# Designing a helical minibinder against a Cytophagales ECF sigma factor

The starting design was a 67-residue minibinder that laid two helices against a helical surface of its target, an ECF-subfamily RNA polymerase sigma-70 factor from Cytophagales. All structures and binding effects here were computed, and none was measured experimentally.

Target sequence, possibly a single domain of the protein: MLDNQVNLLVKRIINKEKEAFEIVFNEYYKALCNYAFRFLDEYEEAEEIVQDVFVKFWEKCDTIAEDSSLKSYLYRSVHNTCLNHIKHLKVRDSYRQHIIDQMEHAEEANYEGDEGKNIQAEIYKAIDELPPQCKKIFKLSRFEGLKYQEIADHMGLSIKTIEVQMGKALRVLRESLKEFKR

Starting binder: SREELAARLRARVRSEVAAASRGGSRRERRRRIRKAQRVLHLIRLLFPDSDLEELQEEVDIVADEVN

Co-folded model of the target and the binder:
């Protein structure tokens, strides 16, 4: 059963086997970056957070309980690191608090699964390339689930501006993903 | 791909080194160098056969300048 192979991987990690670390990294890296990107402005920031989490994970992996869920451990580690990062951002308190609230409501169902990994990677890359205001508005609407009026209030913009920026974002994303007929 | 990841990690090391060379407070420059060293460590874990001598030297040169 697959559970047996997962248990063996945890034991190999606890024993600081480098090949086991590589397997875990390759399995979770992209998914963890996508998760972090929901709460961060730039995909590069997400990658940096996840990279730091993996360095710390390697340093402490021999202290992990043998019955641990690696997935849960890594997602919680990324979540907490993002939260600390966001708490120290130089942004409006209302914006910071809103992101923190959204993180508190994030569930494991938000974990990136194996579904459509190639097309998900292209979507996230295209989102990262959006103009900054456009990207922020898109992420607040699509990833954080804010209604347009809530985004407008939060950013000090009109709801019409939010609508225009979302239209722009969708157009850019359609063009960027044309190869996948989307 | 594995090769694209390696390239991105190497680029991150160089980006941190370049930022440290451009200036800022000594504390900020040291922070950048520590980040570069941490990413180098990750590359060694993931790509143990990689030749990192040149990249390590690039980091070491700037590290000496900020000390």
């Amino acid at each position: 059963m697959l559970d047996n192979q997962v248990n063996l991987l945890v034991k190999r990690i606890i024993n600081k086997e480098k090949e086991a670390f590589e397997i875990v990294f390759n399995e979770y890296y992209k998914a963890l970056c996508n998760y972090a990107f929901r709460f961060l402005d730039e995909y590069e920031e997400a990658e940096e957070i996840v990279q730091d989490v993996f360095v710390k994970f390697w340093e402490k992996c021999d202290t992990i309980a043998e019955d641990s869920s690696l997935k849960s451990y890594l997602y919680r580690s990324v979540h907490n690191t993002c939260l600390n990062h966001i708490k120290h951002l130089k942004v409006r308190d209302s914006y910071r608090q809103h992101i923190i609230d959204q993180m508190e409501h994030a569930e494991e169902a938000n974990y990136e699964g194996d579904e459509g990994k190639n097309i998900q990677a292209e979507i996230y890359k295209a989102i990262d390339e959006l103009p900054p205001q456009c990207k922020k508005i898109f992420k607040l609407s699509r990833f954080e689930g804010l209604k347009y009026q809530e985004i407008a209030d939060h950013m000090g913009l009109s709801i019409k501006t939010i609508e225009v920026q979302m239209g722009k974002a969708l157009r850019v994303l359609r063009e960027s993903l044309k190869e996948f007929k989307r | 791909s594995r090769e694209e990841l390696a390239a991105r990690l190497r680029a991150r090391v160089r980006s941190e080194v370049a930022a440290a060379s451009r200036g800022g407070s000594r504390r900020e420059r040291r922070r950048r160098i520590r980040k570069a060293q941490r990413v180098l460590h990750l590359i060694r874990l993931l790509f143990p056969d990689s030749d990192l001598e040149e990249l390590q030297e690039e980091v070491d040169i700037v590290a000496d300048e900020v000390n």

On binder helix 1, R2, R8 and R12 formed salt bridges with target E22, E47 and E48, respectively, while L5 rested on target F25 and Y29, and L9 on target Q51. From helix 2, L42, L45 and L46 covered a hydrophobic patch that included target F21, F25, V55 and W58. Each candidate changed the binder in the working design, meaning the best design up to that point, and was compared with it.

## 1. L45->M

Predicted binding was far weaker with L45->M. The helix 2 leucine had nestled against target F21 and W58, and the methionine version could not be placed reliably. A more flexible, unbranched chain may have suited those rings less well.

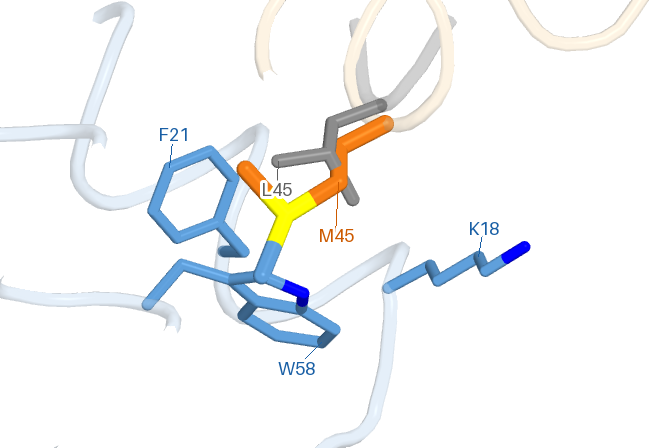
L45->M near target K18, F21 and W58, with the old side chain gray, the new one orange and target residues blue. In every panel, a dashed line is a polar contact in that particular model; the text follows the consensus of the predictions, so the two can differ.

## 2. L5->W

L5->W was inferior by the score. Leucine at this helix 1 site had lain against target F25 and Y29. The much larger indole may have been hard to accommodate, although there was no dependable pose to confirm that.

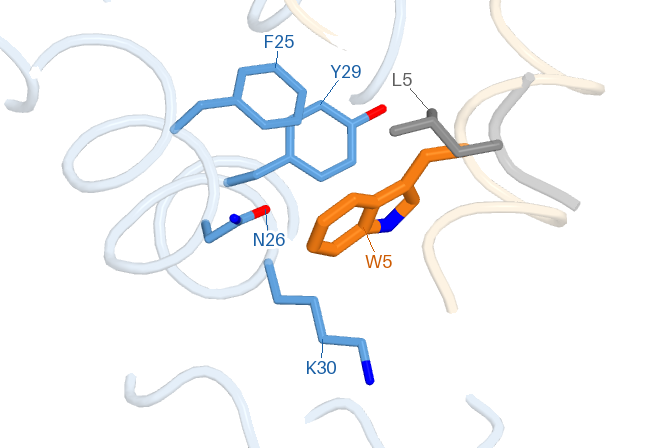
L5->W beside target F25, N26, Y29 and K30.

## 3. R8->N

With R8->N, predicted affinity fell. Arginine had reached from helix 1 to pair with target E47, and the candidate's placement was uncertain. Asparagine is short and neutral, so losing the salt bridge was a plausible cause.

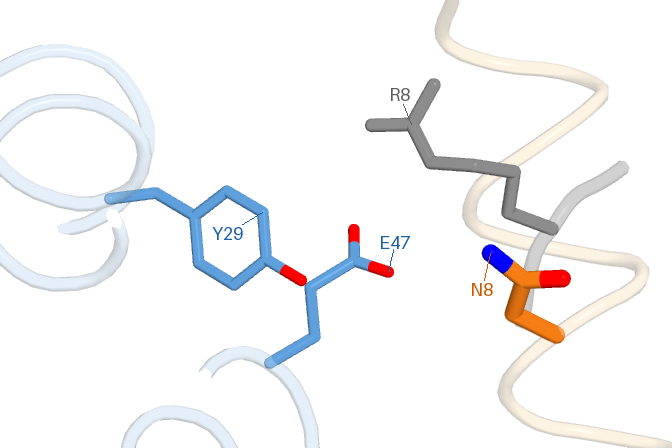
R8->N with target Y29 and E47.

## 4. R2->S

R2->S made predicted binding much weaker. Serine could not reproduce the salt bridge to target E22, and no trustworthy arrangement emerged. That charge pair probably helped secure the beginning of helix 1.

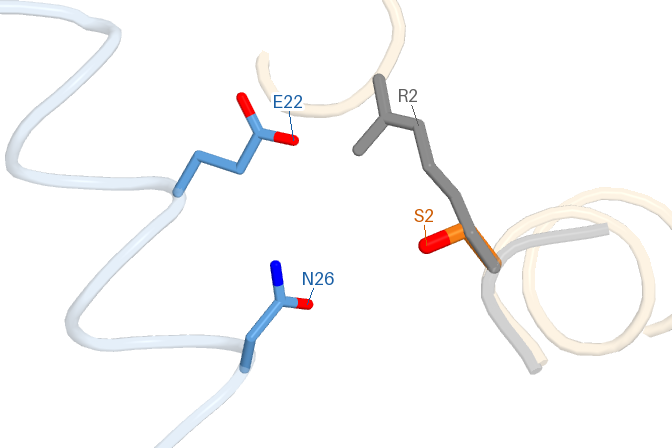
R2->S near target E22 and N26, with the variant laid onto the earlier pose.

## 5. L9->F

Predicted affinity rose sharply with L9->F, which entered the working design. Leucine had contacted target Q51 alone, whereas phenylalanine also reached target F25 and Y29, apparently tying helix 1 into the aromatic patch.

The binder shifted as well. Its K35 gained packing and a salt bridge with target D52, and its R38 paired with target E59. Binder L42 left target F25 and Q51, and binder L45 left target F21. The benefit may therefore have come from the new seating as well as from the ring itself.

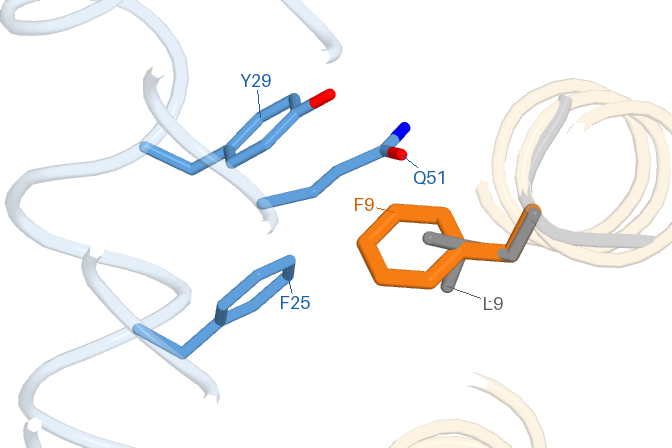
L9->F among target F25, Y29 and Q51, with the old binder laid onto the new pose.

## 6. R12->E

R12->E was far inferior by the score. In the working design, this helix 1 arginine lay along target E48, hydrogen-bonded to that residue's backbone and to target Q51, and paired with target D52. Glutamate gave no convincing pose, as might be expected of a negative charge facing acidic neighbours.

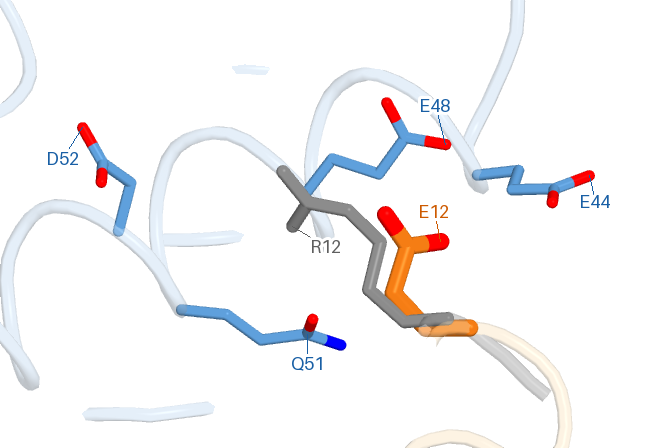
R12->E facing target E44, E48, Q51 and D52.

## 7. L45->M

On the design carrying F9, L45->M weakened predicted binding. Leucine now touched target K18 and W58. Methionine kept W58, reached target F21 and made a backbone hydrogen bond to K18 in place of packing there. These contacts did not explain the loss.

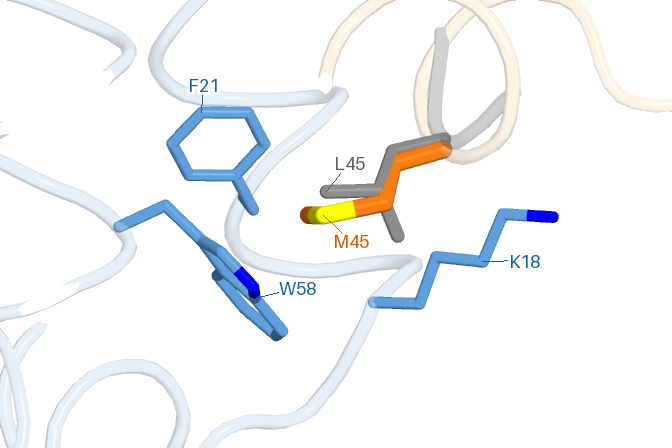
L45->M alongside target K18, F21 and W58.

## 8. K35->I

Predicted affinity fell with K35->I. The helix 2 lysine had leaned on target D52 and formed a salt bridge with it, while isoleucine only grazed it. A hydrocarbon side chain presumably had little to offer that carboxylate.

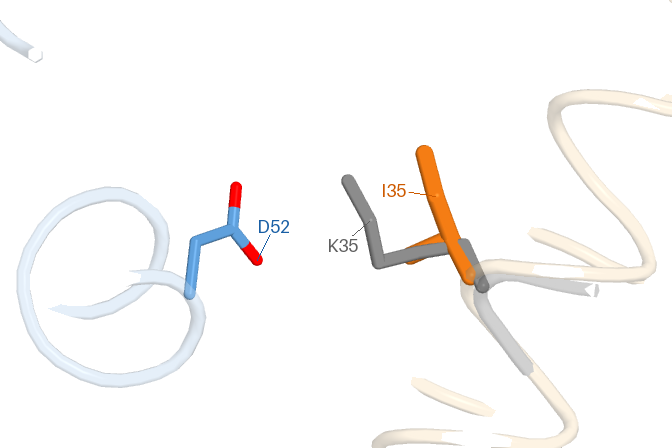
K35->I opposite target D52.

## 9. L42->F

The L42->F candidate was inferior by the score. Leucine had sat against target F21, F54 and V55; phenylalanine exchanged F21 for W58. The binder moved, separating its F9 from target Y29 and its L46 from target F25. Extra bulk on helix 2 seemed to cost packing elsewhere.

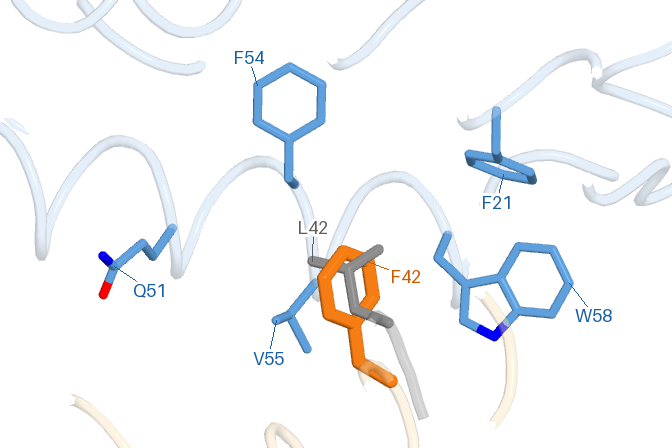
L42->F amid target F21, Q51, F54, V55 and W58.

## 10. L46->V

L46->V gave stronger predicted binding and was carried forward. The smaller helix 2 side chain retained target F21 and F25 but no longer touched target E22. Binder R2 gained a hydrogen bond to target N26, binder H41 met target W58, and binder L42 regained target Q51, although binder R12 lost its bond to the target E48 backbone. Trimming this position may have let the surrounding interface settle more comfortably.

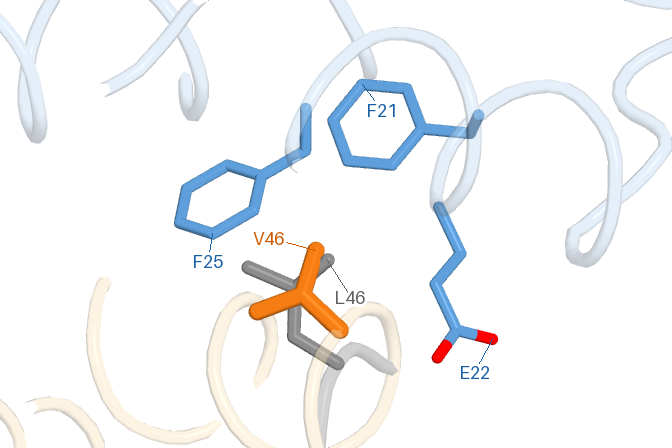
L46->V beside target F21, E22 and F25.

## 11. E3->A

Predicted affinity was essentially unchanged by E3->A, and the change was not kept. Neither residue at this helix 1 position made lasting contact with the target, consistent with the lack of effect.

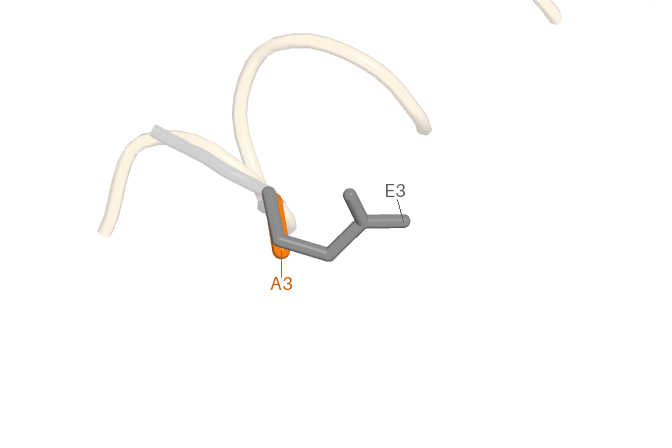
E3->A, with no target residue close enough to draw.

## 12. R12->L

Predicted binding became far weaker with R12->L. Leucine could supply neither the hydrogen bond to target Q51 nor the salt bridge to target D52, and the complex was not modelled with confidence. Since leucine is neutral, repulsion alone seemed insufficient to explain this position's sensitivity.

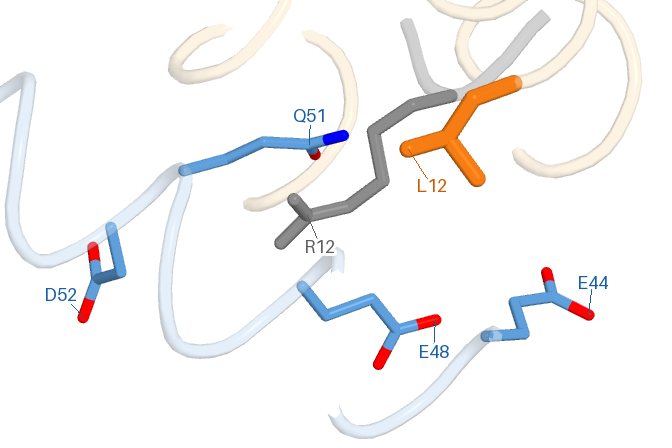
R12->L near target E44, E48, Q51 and D52.

## 13. S15->R

S15->R was superior by the score and joined the working design. Serine had made no consistent contact, but arginine extended from helix 1 to lie against target E44 and form salt bridges with both E44 and E48. Its length and charge probably recruited more of this acidic surface. Meanwhile, binder H41 switched from packing against target W58 to hydrogen bonding with it, and binder L5 lost target F25.

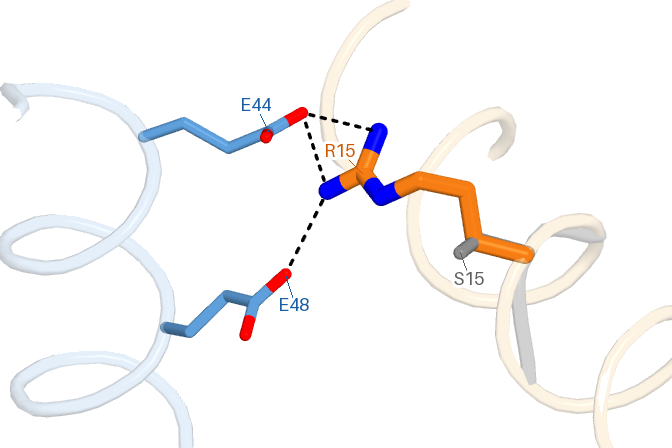
S15->R with target E44 and E48, the old binder superimposed on the new pose.

## 14. R12->Y

With R12->Y, predicted affinity fell steeply. Tyrosine preserved the packing against target E48 but lost the polar links to target Q51 and D52, suggesting that packing alone was not enough. Binder R15 and K35 also stopped resting on target E44 and D52, respectively. Binder E16 moved clear of the like-charged target E48, but any relief evidently did not compensate.

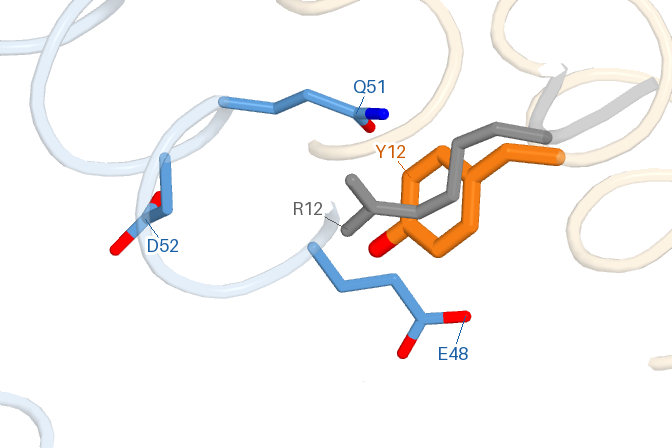
R12->Y against target E48, Q51 and D52.

## 15. V46->R

By the score, V46->R was greatly inferior. Arginine kept target F25 and added a salt bridge to target E22 and a hydrogen bond to target N26. However, it gave up target F21, and binder H41 lost its bond to target W58. Compact hydrophobic packing appeared to be worth more here than the new polar contacts.

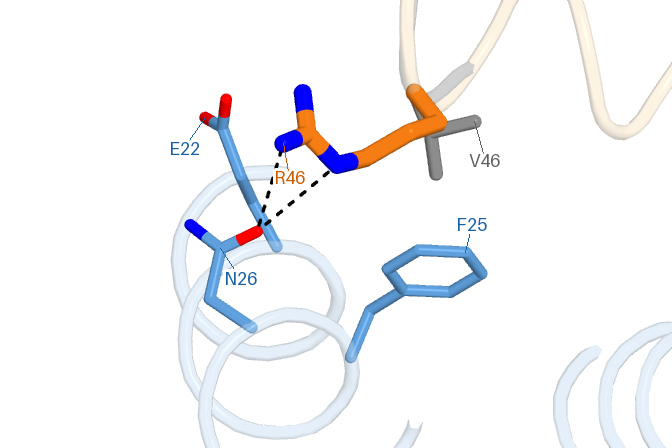
V46->R near target E22, F25 and N26, with the old binder laid onto the new pose.

## 16. V39->T

V39->T left predicted binding much weaker. The helix 2 valine had only brushed target V55, and threonine made no persistent contact. Binder L5 recovered target F25, while binder R15 and K35 lost their packing against target E44 and D52. A hydroxyl may have been unwelcome near the hydrophobic patch, but the contacts did not account for so large an effect.

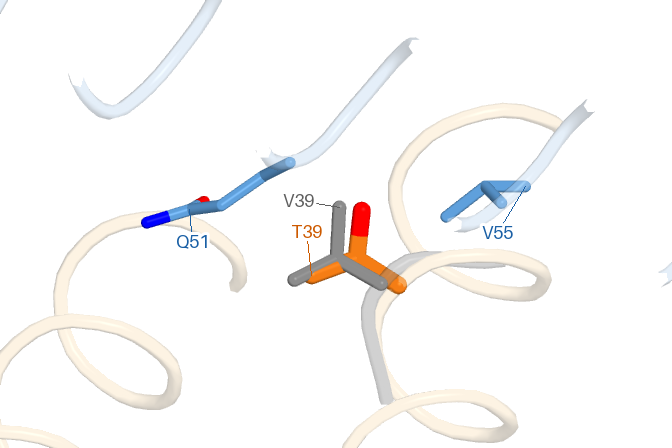
V39->T beside target Q51 and V55.

## 17. H41->Q

H41->Q was about level by the score, so histidine stayed. Glutamine dropped the hydrogen bond from helix 2 to target W58 without finding another steady partner, which suggested that this bond contributed little.

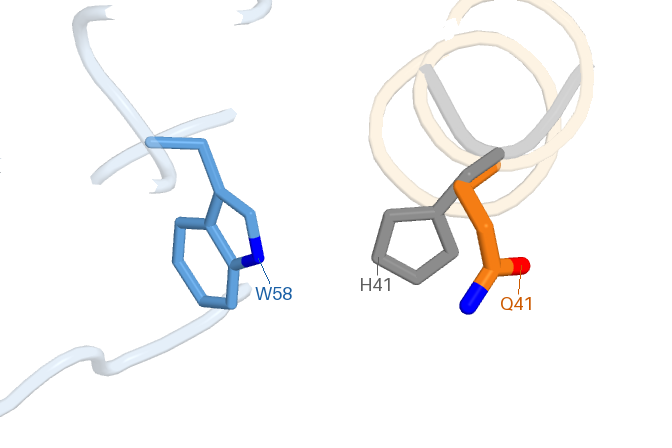
H41->Q next to target W58.

## The final design and what the target wants

The best design combined L9->F + L46->V + S15->R. It was far superior to the start by the score, and its interface was predicted with confidence.

Final binder: SREELAARFRARVRREVAAASRGGSRRERRRRIRKAQRVLHLIRLVFPDSDLEELQEEVDIVADEVN

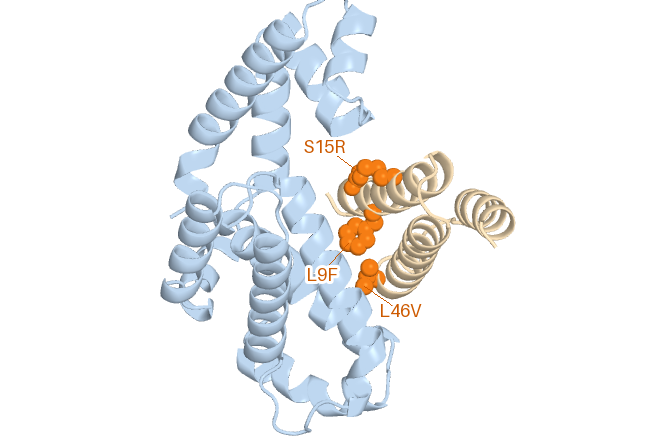
The whole final complex, with the target pale blue, the binder pale orange and side chains that differ from the start as orange spheres.

The predictions favored a hydrophobic centre with carefully sized side chains. Binder position 9 benefited from an aromatic ring against target F25, Y29 and Q51. On helix 2, leucines at 42 and 45 and valine at 46 suited the patch formed by target F21, F25, F54, V55 and W58, and valine was preferred to threonine at 39.

Around that centre, they favored long, positively charged side chains: binder R2 for target E22, R8 for E47, R15 for E44 and E48, and K35 for D52. Binder R12, linking target Q51 and D52, tolerated none of the replacements tried. Binder R38 paired with target E59, though it was never varied.

The predictions argued against removing the tested positive charges, putting bulky aromatics at binder positions 5 or 42, or using methionine at 45. Added charge helped where it reached an acidic edge, but was disfavored at binder position 46, where it replaced a compact residue on the aromatic patch.